# A helical minibinder against a Flavobacteriaceae inclusion protein

The target is a protein from a Flavobacteriaceae bacterium, annotated as a viral A-type inclusion protein; the sequence studied may be one domain of it.

Target sequence: MRILLLFVALSAALSCQQNPKDSEKYAQMERILAVHDEVMPEMGTISGLIGQLEPRFMADSTLVEFGSSVEDLKQANGAMMQWMMDFSEDFSTDEIMGKTQIDEAKQSLLDRYEDSANRLKNQMLGAIDKAQELTKGE

The site is a helical surface rich in methionine and bordered by acidic residues. A 65-residue minibinder meets it with two helices.

Starting binder sequence: DEEERIVRNIIRPLTLIEFKAAVKRIFRDNPDLSEDEQERLIQEAFDRIQEVVEEIRAAARRAQQ

Structure prediction before any mutation:
Amino acid sequence: MRILLLFVALSAALSCQQNPKDSEKYAQMERILAVHDEVMPEMGTISGLIGQLEPRFMADSTLVEFGSSVEDLKQANGAMMQWMMDFSEDFSTDEIMGKTQIDEAKQSLLDRYEDSANRLKNQMLGAIDKAQELTKGE
Amino acid sequence: DEEERIVRNIIRPLTLIEFKAAVKRIFRDNPDLSEDEQERLIQEAFDRIQEVVEEIRAAARRAQQ
């Protein structure tokens, strides 16, 4: 009976379904999320450094490197907030949490977000390093 | 470990899902505000989330002592 062969074939296809968290796309998602998790606490570090440097610049505008550093810090925090909003718009909650397979059409998004997450990390850490050198000079 | 589980299951949803929802509510509830004022409200919402995240991390460290 040909219908039985169709049921066997369908059952075999279903038994090959992988857990969403075991996919190569979710491995890439986890790399992106790991970068986010690593640097997100640094937004608090950035806010603290702004709080140290900005009053000094406002009291003495000849401290041009303090003003430049405050601008870099504000841009880094703004970029992180924008990144989080864009990322959460492009991937569903279930894709982020590994409850469903990431849409096959989203491979280029994953590539762009992995690249942008690493660039954002470098931007945030670079702004922090610059600001911390200025606070050492007091 | 337990701290990694807290980051994945509690902190991640706060910063990626709840923050986005808060931003959408700000735009919905304040359509007449300038872009600068809306951005200030967004920054305030994120500052509150950061405070909660820091409290969660501190509580997790205490529980593991």

Initially, the binder's first helix sets Leu16 against target His36, Met84 and Phe87, and Phe19 against target Met81, Met84 and Met85. Binder Arg12 forms salt bridges with target Glu30 and Asp37, while binder Lys20 and Lys24 pair with target Glu89. From the second helix, binder Phe46 rests on target Met43, Met81 and Met84.

Nothing here is measured in a laboratory: every structure and outcome is computed. Each variant is made from, and compared with, the working design, meaning the best design so far. All mutations are in the binder.

## The methionine surface and its margins

Judged against the starting design, the Q43T variant's predicted hold on the target is neither firmer nor looser. Gln43, on the binder's second helix, lies against target Met81, which the shorter threonine only grazes. That contact appears to contribute little, and the starting design is retained.

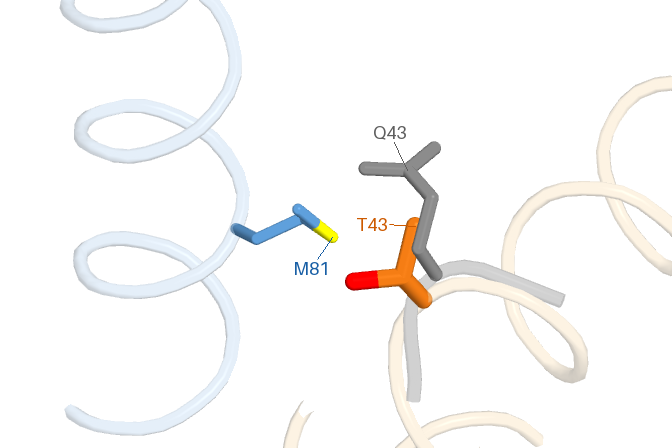
Q43T beside target Met81, with the old side chain in gray, the new one in orange and target residues in blue. These views use one predicted model apiece and draw its polar contacts as dashes; some don't hold up in repeat predictions, and the text doesn't count them.

Consider I17Q+R57K, which is predicted to worsen binding. Binder Ile17 covers target Thr93 and Met97, whereas glutamine keeps only a faint contact with Thr93. At binder position 57, arginine skims target Asp37 and Pro41, and lysine only Pro41. The hydrogen bond from binder Thr15 to target His36 also disappears. Poorer packing by the flexible, polar glutamine is a plausible cause, although the two mutations are not separated. Neither is kept.

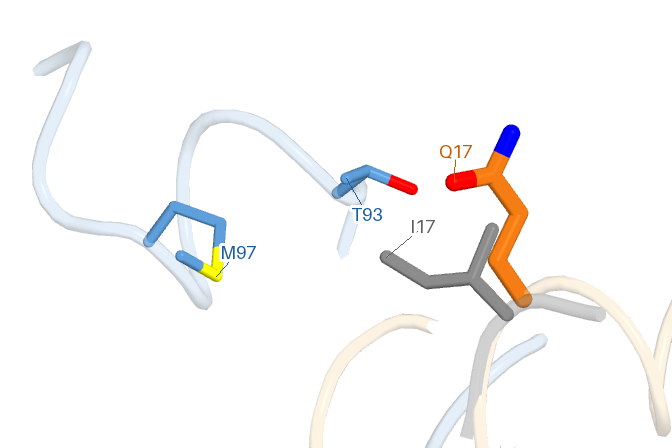
I17Q with target Thr93 and Met97.

There is reason to expect that V7A+L16G+F46Y makes binding much weaker. The variant cannot be placed reliably on the target, so only the old contacts guide interpretation. Alanine shortens a side chain that meets target Asp37, and tyrosine adds a hydroxyl to a ring lying among methionines. Glycine removes the leucine that fits against target His36, Met84 and Phe87, and it also tends to destabilize helices. Any of these could contribute, and all are discarded.

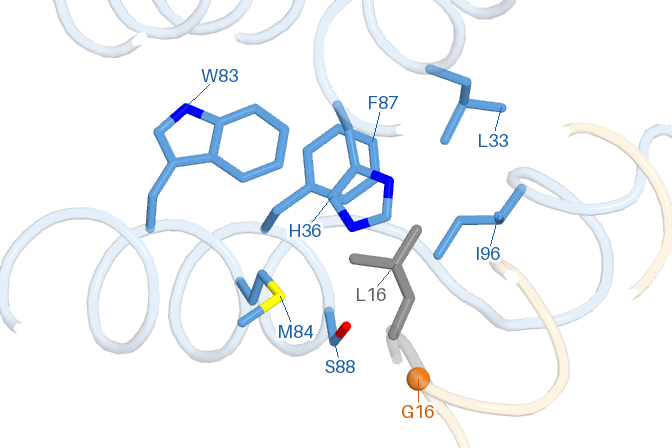
L16G, laid onto the earlier design's pose, with target residues including His36, Met84 and Phe87.

F19H greatly weakens predicted binding. This single mutation in the first helix is enough to leave the binder without a dependable placement. Phenylalanine offers a broad nonpolar face to target Met81, Met84 and Met85, and the smaller, more polar histidine is probably a poor partner for them. The binder keeps Phe19.

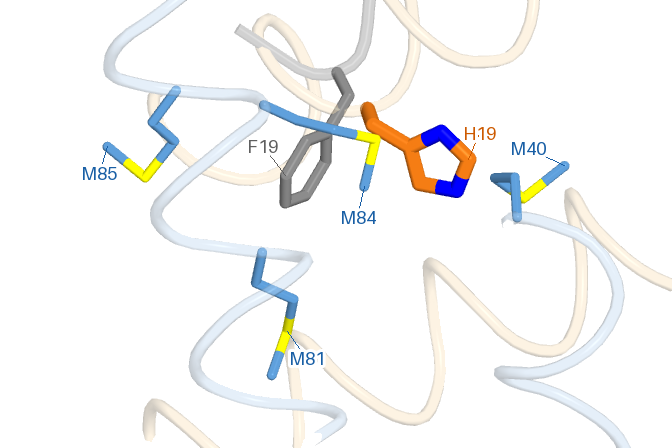
F19H among target Met40, Met81, Met84 and Met85.

Given L16V+Q50D, the variant is expected to fall far short of the working design in binding. Its position on the target is again uncertain. Valine is hydrophobic, but shorter than leucine and less favorable in a helix, so it may fail to fill the space by target Met84 and Phe87. Aspartate introduces a charge where binder Gln50 brushes a largely nonpolar stretch, including target Met40 and Met43. The pair is rejected without either effect being isolated.

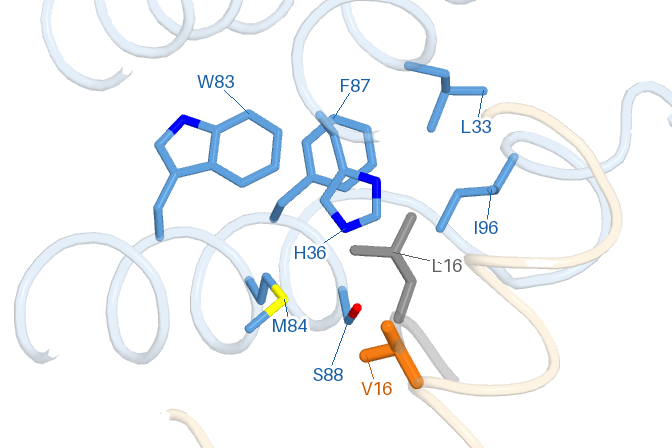
L16V, superimposed on the earlier design's pose, near target His36, Met84 and Phe87.

## The edge around target Met85 and Glu89

Relative to the working design, the N9L+V23Y variant's modelled hold on the target is looser. Binder Asn9 has no lasting partner, and leucine there only just reaches target Met97. Tyrosine at binder position 23 rests on target Met85, as valine does. These contacts do not explain the decline, and neither mutation is retained.

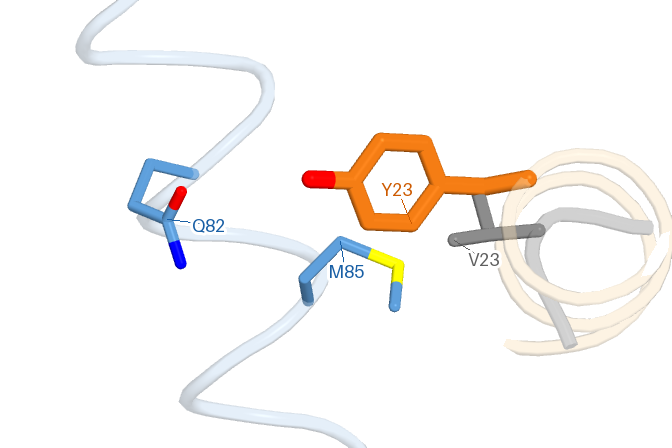
V23Y beside target Gln82 and Met85.

Consider K20P, which is predicted to improve binding. Lysine, in the first helix, lies along target Ser88 and forms a salt bridge with Glu89; proline instead sits against target Met85 and Ser88. Binder Arg12 gains packing against target Asp37. Meanwhile, binder Leu16 loses its backbone hydrogen bond to target Ser88, and binder Ile17 and Phe19 lose their packing against target Met97 and Met85, respectively.

Proline usually strains a helix, and these exchanges do not clearly account for the gain. An uncharged side chain able to pack against target Met85 may suit this position better than lysine. K20P enters the working design.

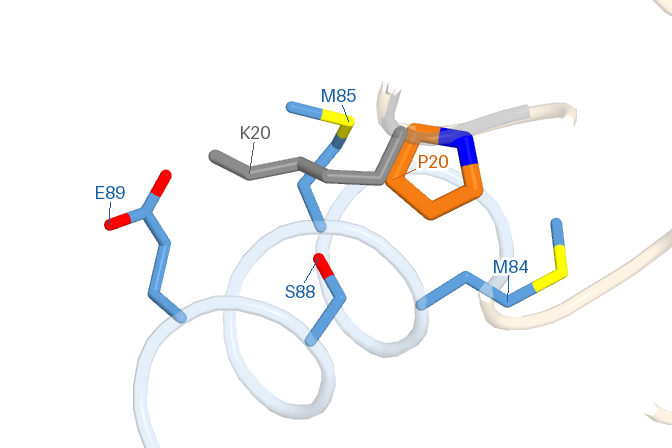
K20P with target Met84, Met85, Ser88 and Glu89.

There is reason to expect that N9D+P20H+A21P makes binding far weaker. Histidine contacts target Ser88 and Glu89 in place of Met85 and Ser88, while binder Asp9 and Pro21 find no steady partner. Despite some new packing elsewhere, binder Phe19 trades target Met81 and Met84 for Met85, and binder Pro13 loses its hold on target Met97. Moving the proline along by one residue may distort the helix and displace these side chains. The working design is unchanged.

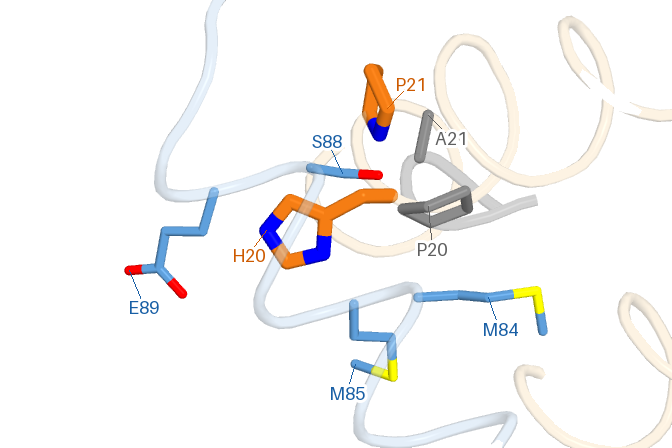
P20H+A21P near target Met84, Met85, Ser88 and Glu89.

## The hydrophobic center

L16Q+V23S+Q50W sharply weakens computed binding. No trustworthy bound arrangement emerges. Glutamine and serine put polar groups where binder Leu16 and Val23 meet target Met84 and Met85, respectively, while tryptophan adds bulk near target Met40 and Met43. The variant is dropped. Every replacement of Leu16 so far accompanies a large loss, which suggests that leucine matters, although other mutations are always present.

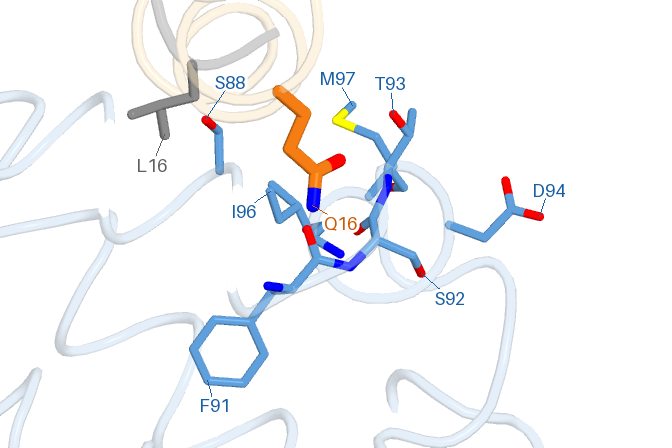
L16Q, laid onto the earlier design's pose, with target residues including Ser88, Thr93 and Ile96.

Given Q43Y+F46I, the variant is expected to roughly equal the working design in binding. Isoleucine preserves phenylalanine's contacts with target Met43 and Met81 but gives up Met84, and binder Tyr43 merely grazes target Lys74. Binder Ile17 regains target Met97 and binder Lys24 hydrogen-bonds to target Ser88, while binder Arg12 loses its packing against target Asp37. Position 46 thus seems not to require an aromatic ring, but neither mutation is adopted.

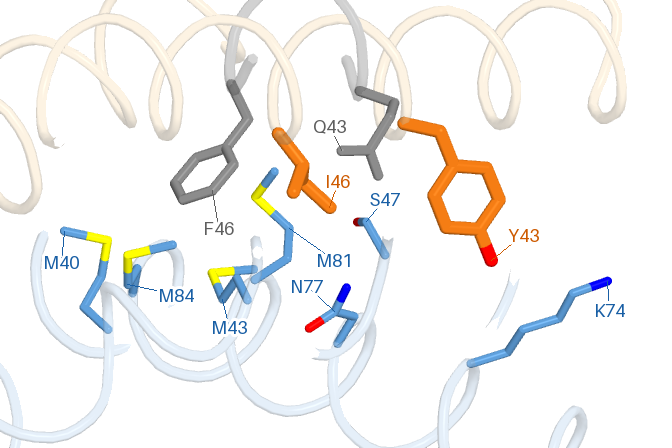
Q43Y+F46I with target residues including Met43, Lys74, Met81 and Met84.

## The early first helix and target Thr93 and Met97

Judged against the working design, the P13Y+I17T variant's predicted hold is firmer. Binder Pro13 contacts target Met97, whereas tyrosine spans both Thr93 and Met97. Threonine, branched near the backbone like isoleucine, keeps the packing against target Thr93 and adds a hydrogen bond to it. Unlike the earlier glutamine, it may present a polar group at a suitable distance.

Elsewhere, binder Leu16 gains target Ile96, binder Arg57 settles against target Pro41, and binder Arg8 replaces Val7 against target Asp37. The credit belongs to the pair, and both mutations join K20P in the working design.

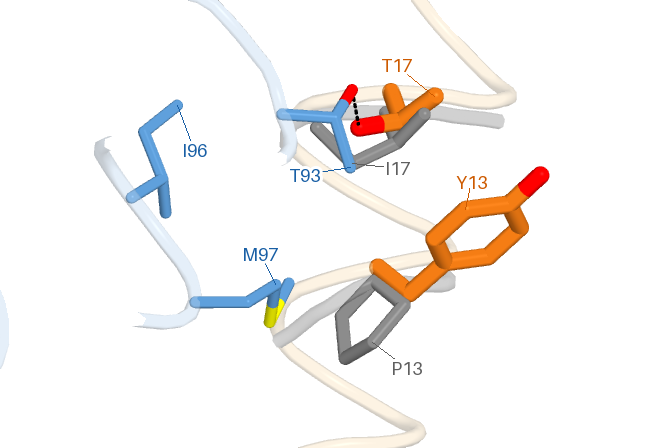
P13Y+I17T with target Thr93, Ile96 and Met97.

Consider N9D, which leaves predicted binding about where it is. Asparagine and aspartate alike make only glancing contact with target Met97, and the binder keeps Asn9. Although the background now differs, this suggests that the loss with N9D+P20H+A21P stems mainly from the changes at positions 20 and 21.

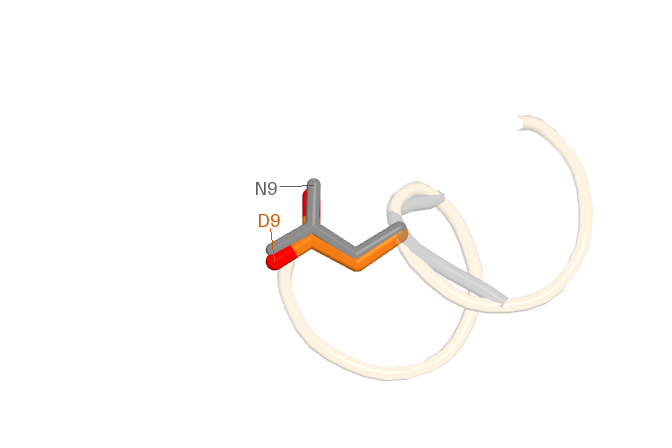
N9D, with no target residue close enough to be drawn.

There is reason to expect that D1S makes binding neither stronger nor weaker. Neither aspartate nor serine at the binder's amino terminus steadily engages the target, so removing the charge presumably matters little. The mutation is not carried forward.

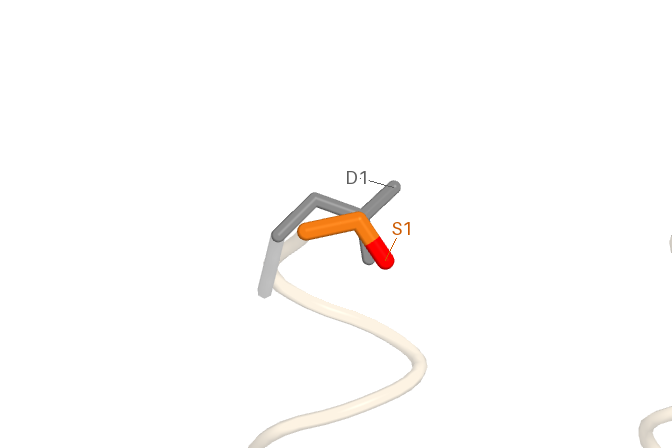
D1S, with no target residue near enough to appear.

## The acidic patch at target Glu30 and Asp37

R12Y+F19M greatly weakens modelled binding. Tyrosine retains arginine's packing against target Leu33 but cannot form its salt bridges with target Glu30 and Asp37. Methionine scarcely reaches target Met81, whereas binder Phe19 covers both Met81 and Met84. Charge pairing and hydrophobic packing therefore suffer together, and a new salt bridge from binder Arg57 to target Asp37 apparently cannot compensate. Both mutations are set aside.

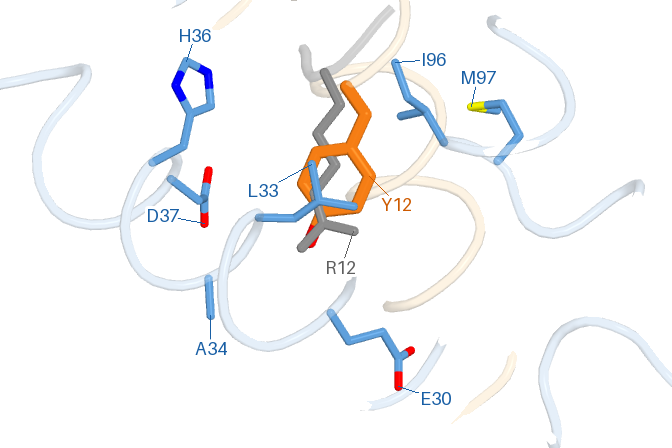
R12Y with target residues including Glu30, Leu33 and Asp37.

Given R12V+V23F+R57H, the variant is expected to fall far below the working design in binding. Valine likewise keeps target Leu33 and forfeits the salt bridges. Binder Phe23 meets target Met81 instead of Met85, and binder His57 loses touch with target Pro41. The binder shifts, losing among other contacts the hydrogen bond from its Thr17 to target Thr93. Loss of arginine is a plausible cause shared with the previous variant, though the bulk at position 23 may also contribute. The working design stands.

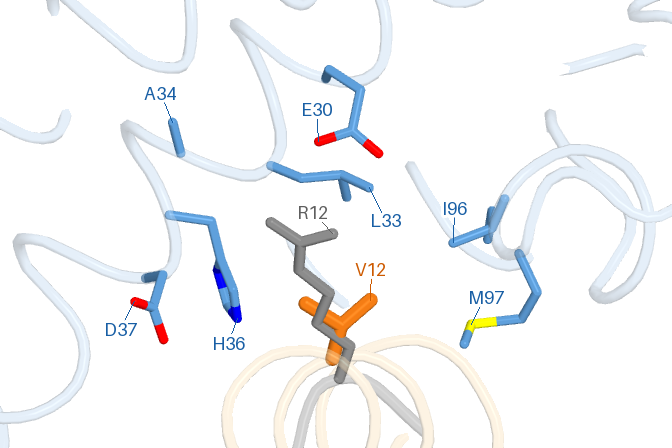
R12V with target residues including Glu30, Leu33 and Asp37.

## Both helices around target Met81 and Met85

Compared with the working design, the F19Y+F46L+Q50L variant's computed hold on the target is firmer. Binder Tyr19 lies against target Met84 and Met85 rather than Met81 and Met84; unlike histidine or methionine, it preserves phenylalanine's six-membered ring. Binder Leu46 keeps target Met43 and Met81 while releasing Met84, and binder Leu50 lightly touches target Met40 and Met43. The nonpolar leucine may suit these methionines better than glutamine does, but the contacts single out no cause. All three mutations are carried forward.

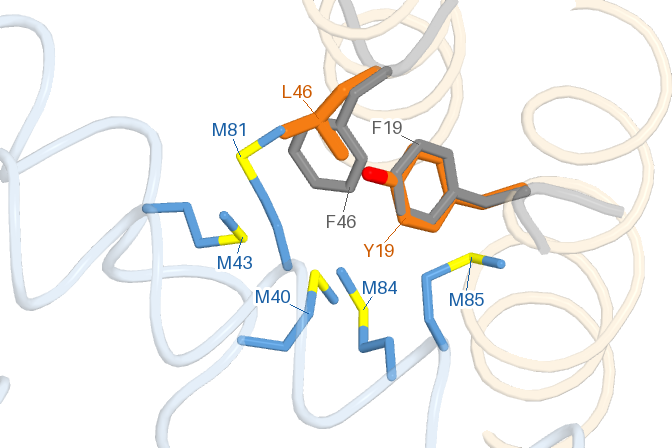
F19Y+F46L among target Met40, Met43, Met81, Met84 and Met85.

Consider P20Y, which is predicted to leave binding essentially unchanged. Tyrosine keeps proline's contacts with target Met85 and Ser88 and extends to Glu89. The backbone hydrogen bond from binder Leu16 to target Ser88 returns, and binder Tyr19 hydrogen-bonds to the backbone of target Met81. In exchange, binder Leu16 loses target Ile96, and binder Lys24 loses its salt bridge with target Glu89. Proline stays, though its earlier advantage does not appear to depend on its unusual backbone.

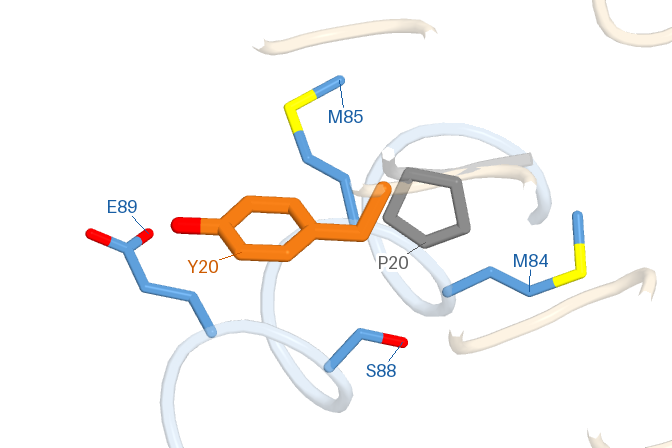
P20Y with target Met84, Met85, Ser88 and Glu89.

## The interface as a whole

The best design overall carries P13Y+I17T+F19Y+K20P+F46L+Q50L. Its interface is modelled with confidence, and its predicted binding is far better than that of the starting design.

Final binder sequence: DEEERIVRNIIRYLTLTEYPAAVKRIFRDNPDLSEDEQERLIQEALDRILEVVEEIRAAARRAQQ

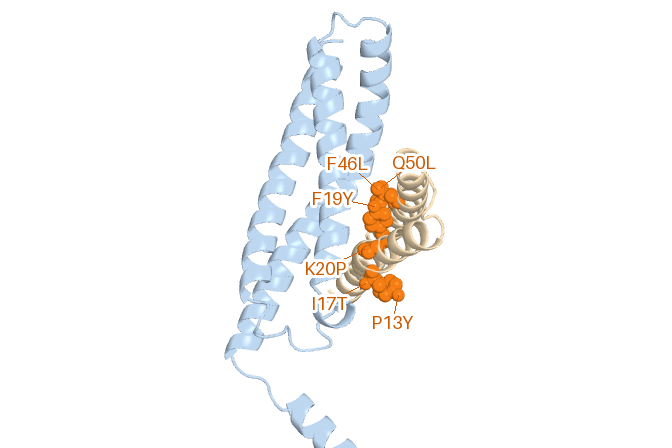
The final complex, with the target in pale blue, the binder in pale orange and the side chains that differ from the start as orange spheres.

The predictions favor a first helix that presents Leu16 to target His36, Met84, Phe87 and Ile96, and phenylalanine or tyrosine at position 19 to the methionines around target Met84. The second helix supports this center with a hydrophobic residue at position 46, not necessarily aromatic, against target Met43 and Met81. Leucine there is favored in company with binder Tyr19 and Leu50.

Around the center, the predictions favor binder Arg12 opposite target Glu30 and Asp37, and the binder pair Tyr13 and Thr17 over target Thr93 and Met97. Binder position 20 does best with an uncharged residue that reaches target Met85, either proline or tyrosine. The final binder also retains Thr15 against target His36, Val23 against target Met85 and Lys24 against target Glu89, although none is tested alone.

The clearest substitution to avoid is histidine at binder position 19. On the evidence of combined mutations, the predictions also disfavor a smaller or polar residue at 16, loss of arginine at 12, glutamine at 17, an aromatic residue at 23, and moving the proline from 20 to 21. The single substitutions tried at binder positions 1, 9 and 43 make little predicted difference.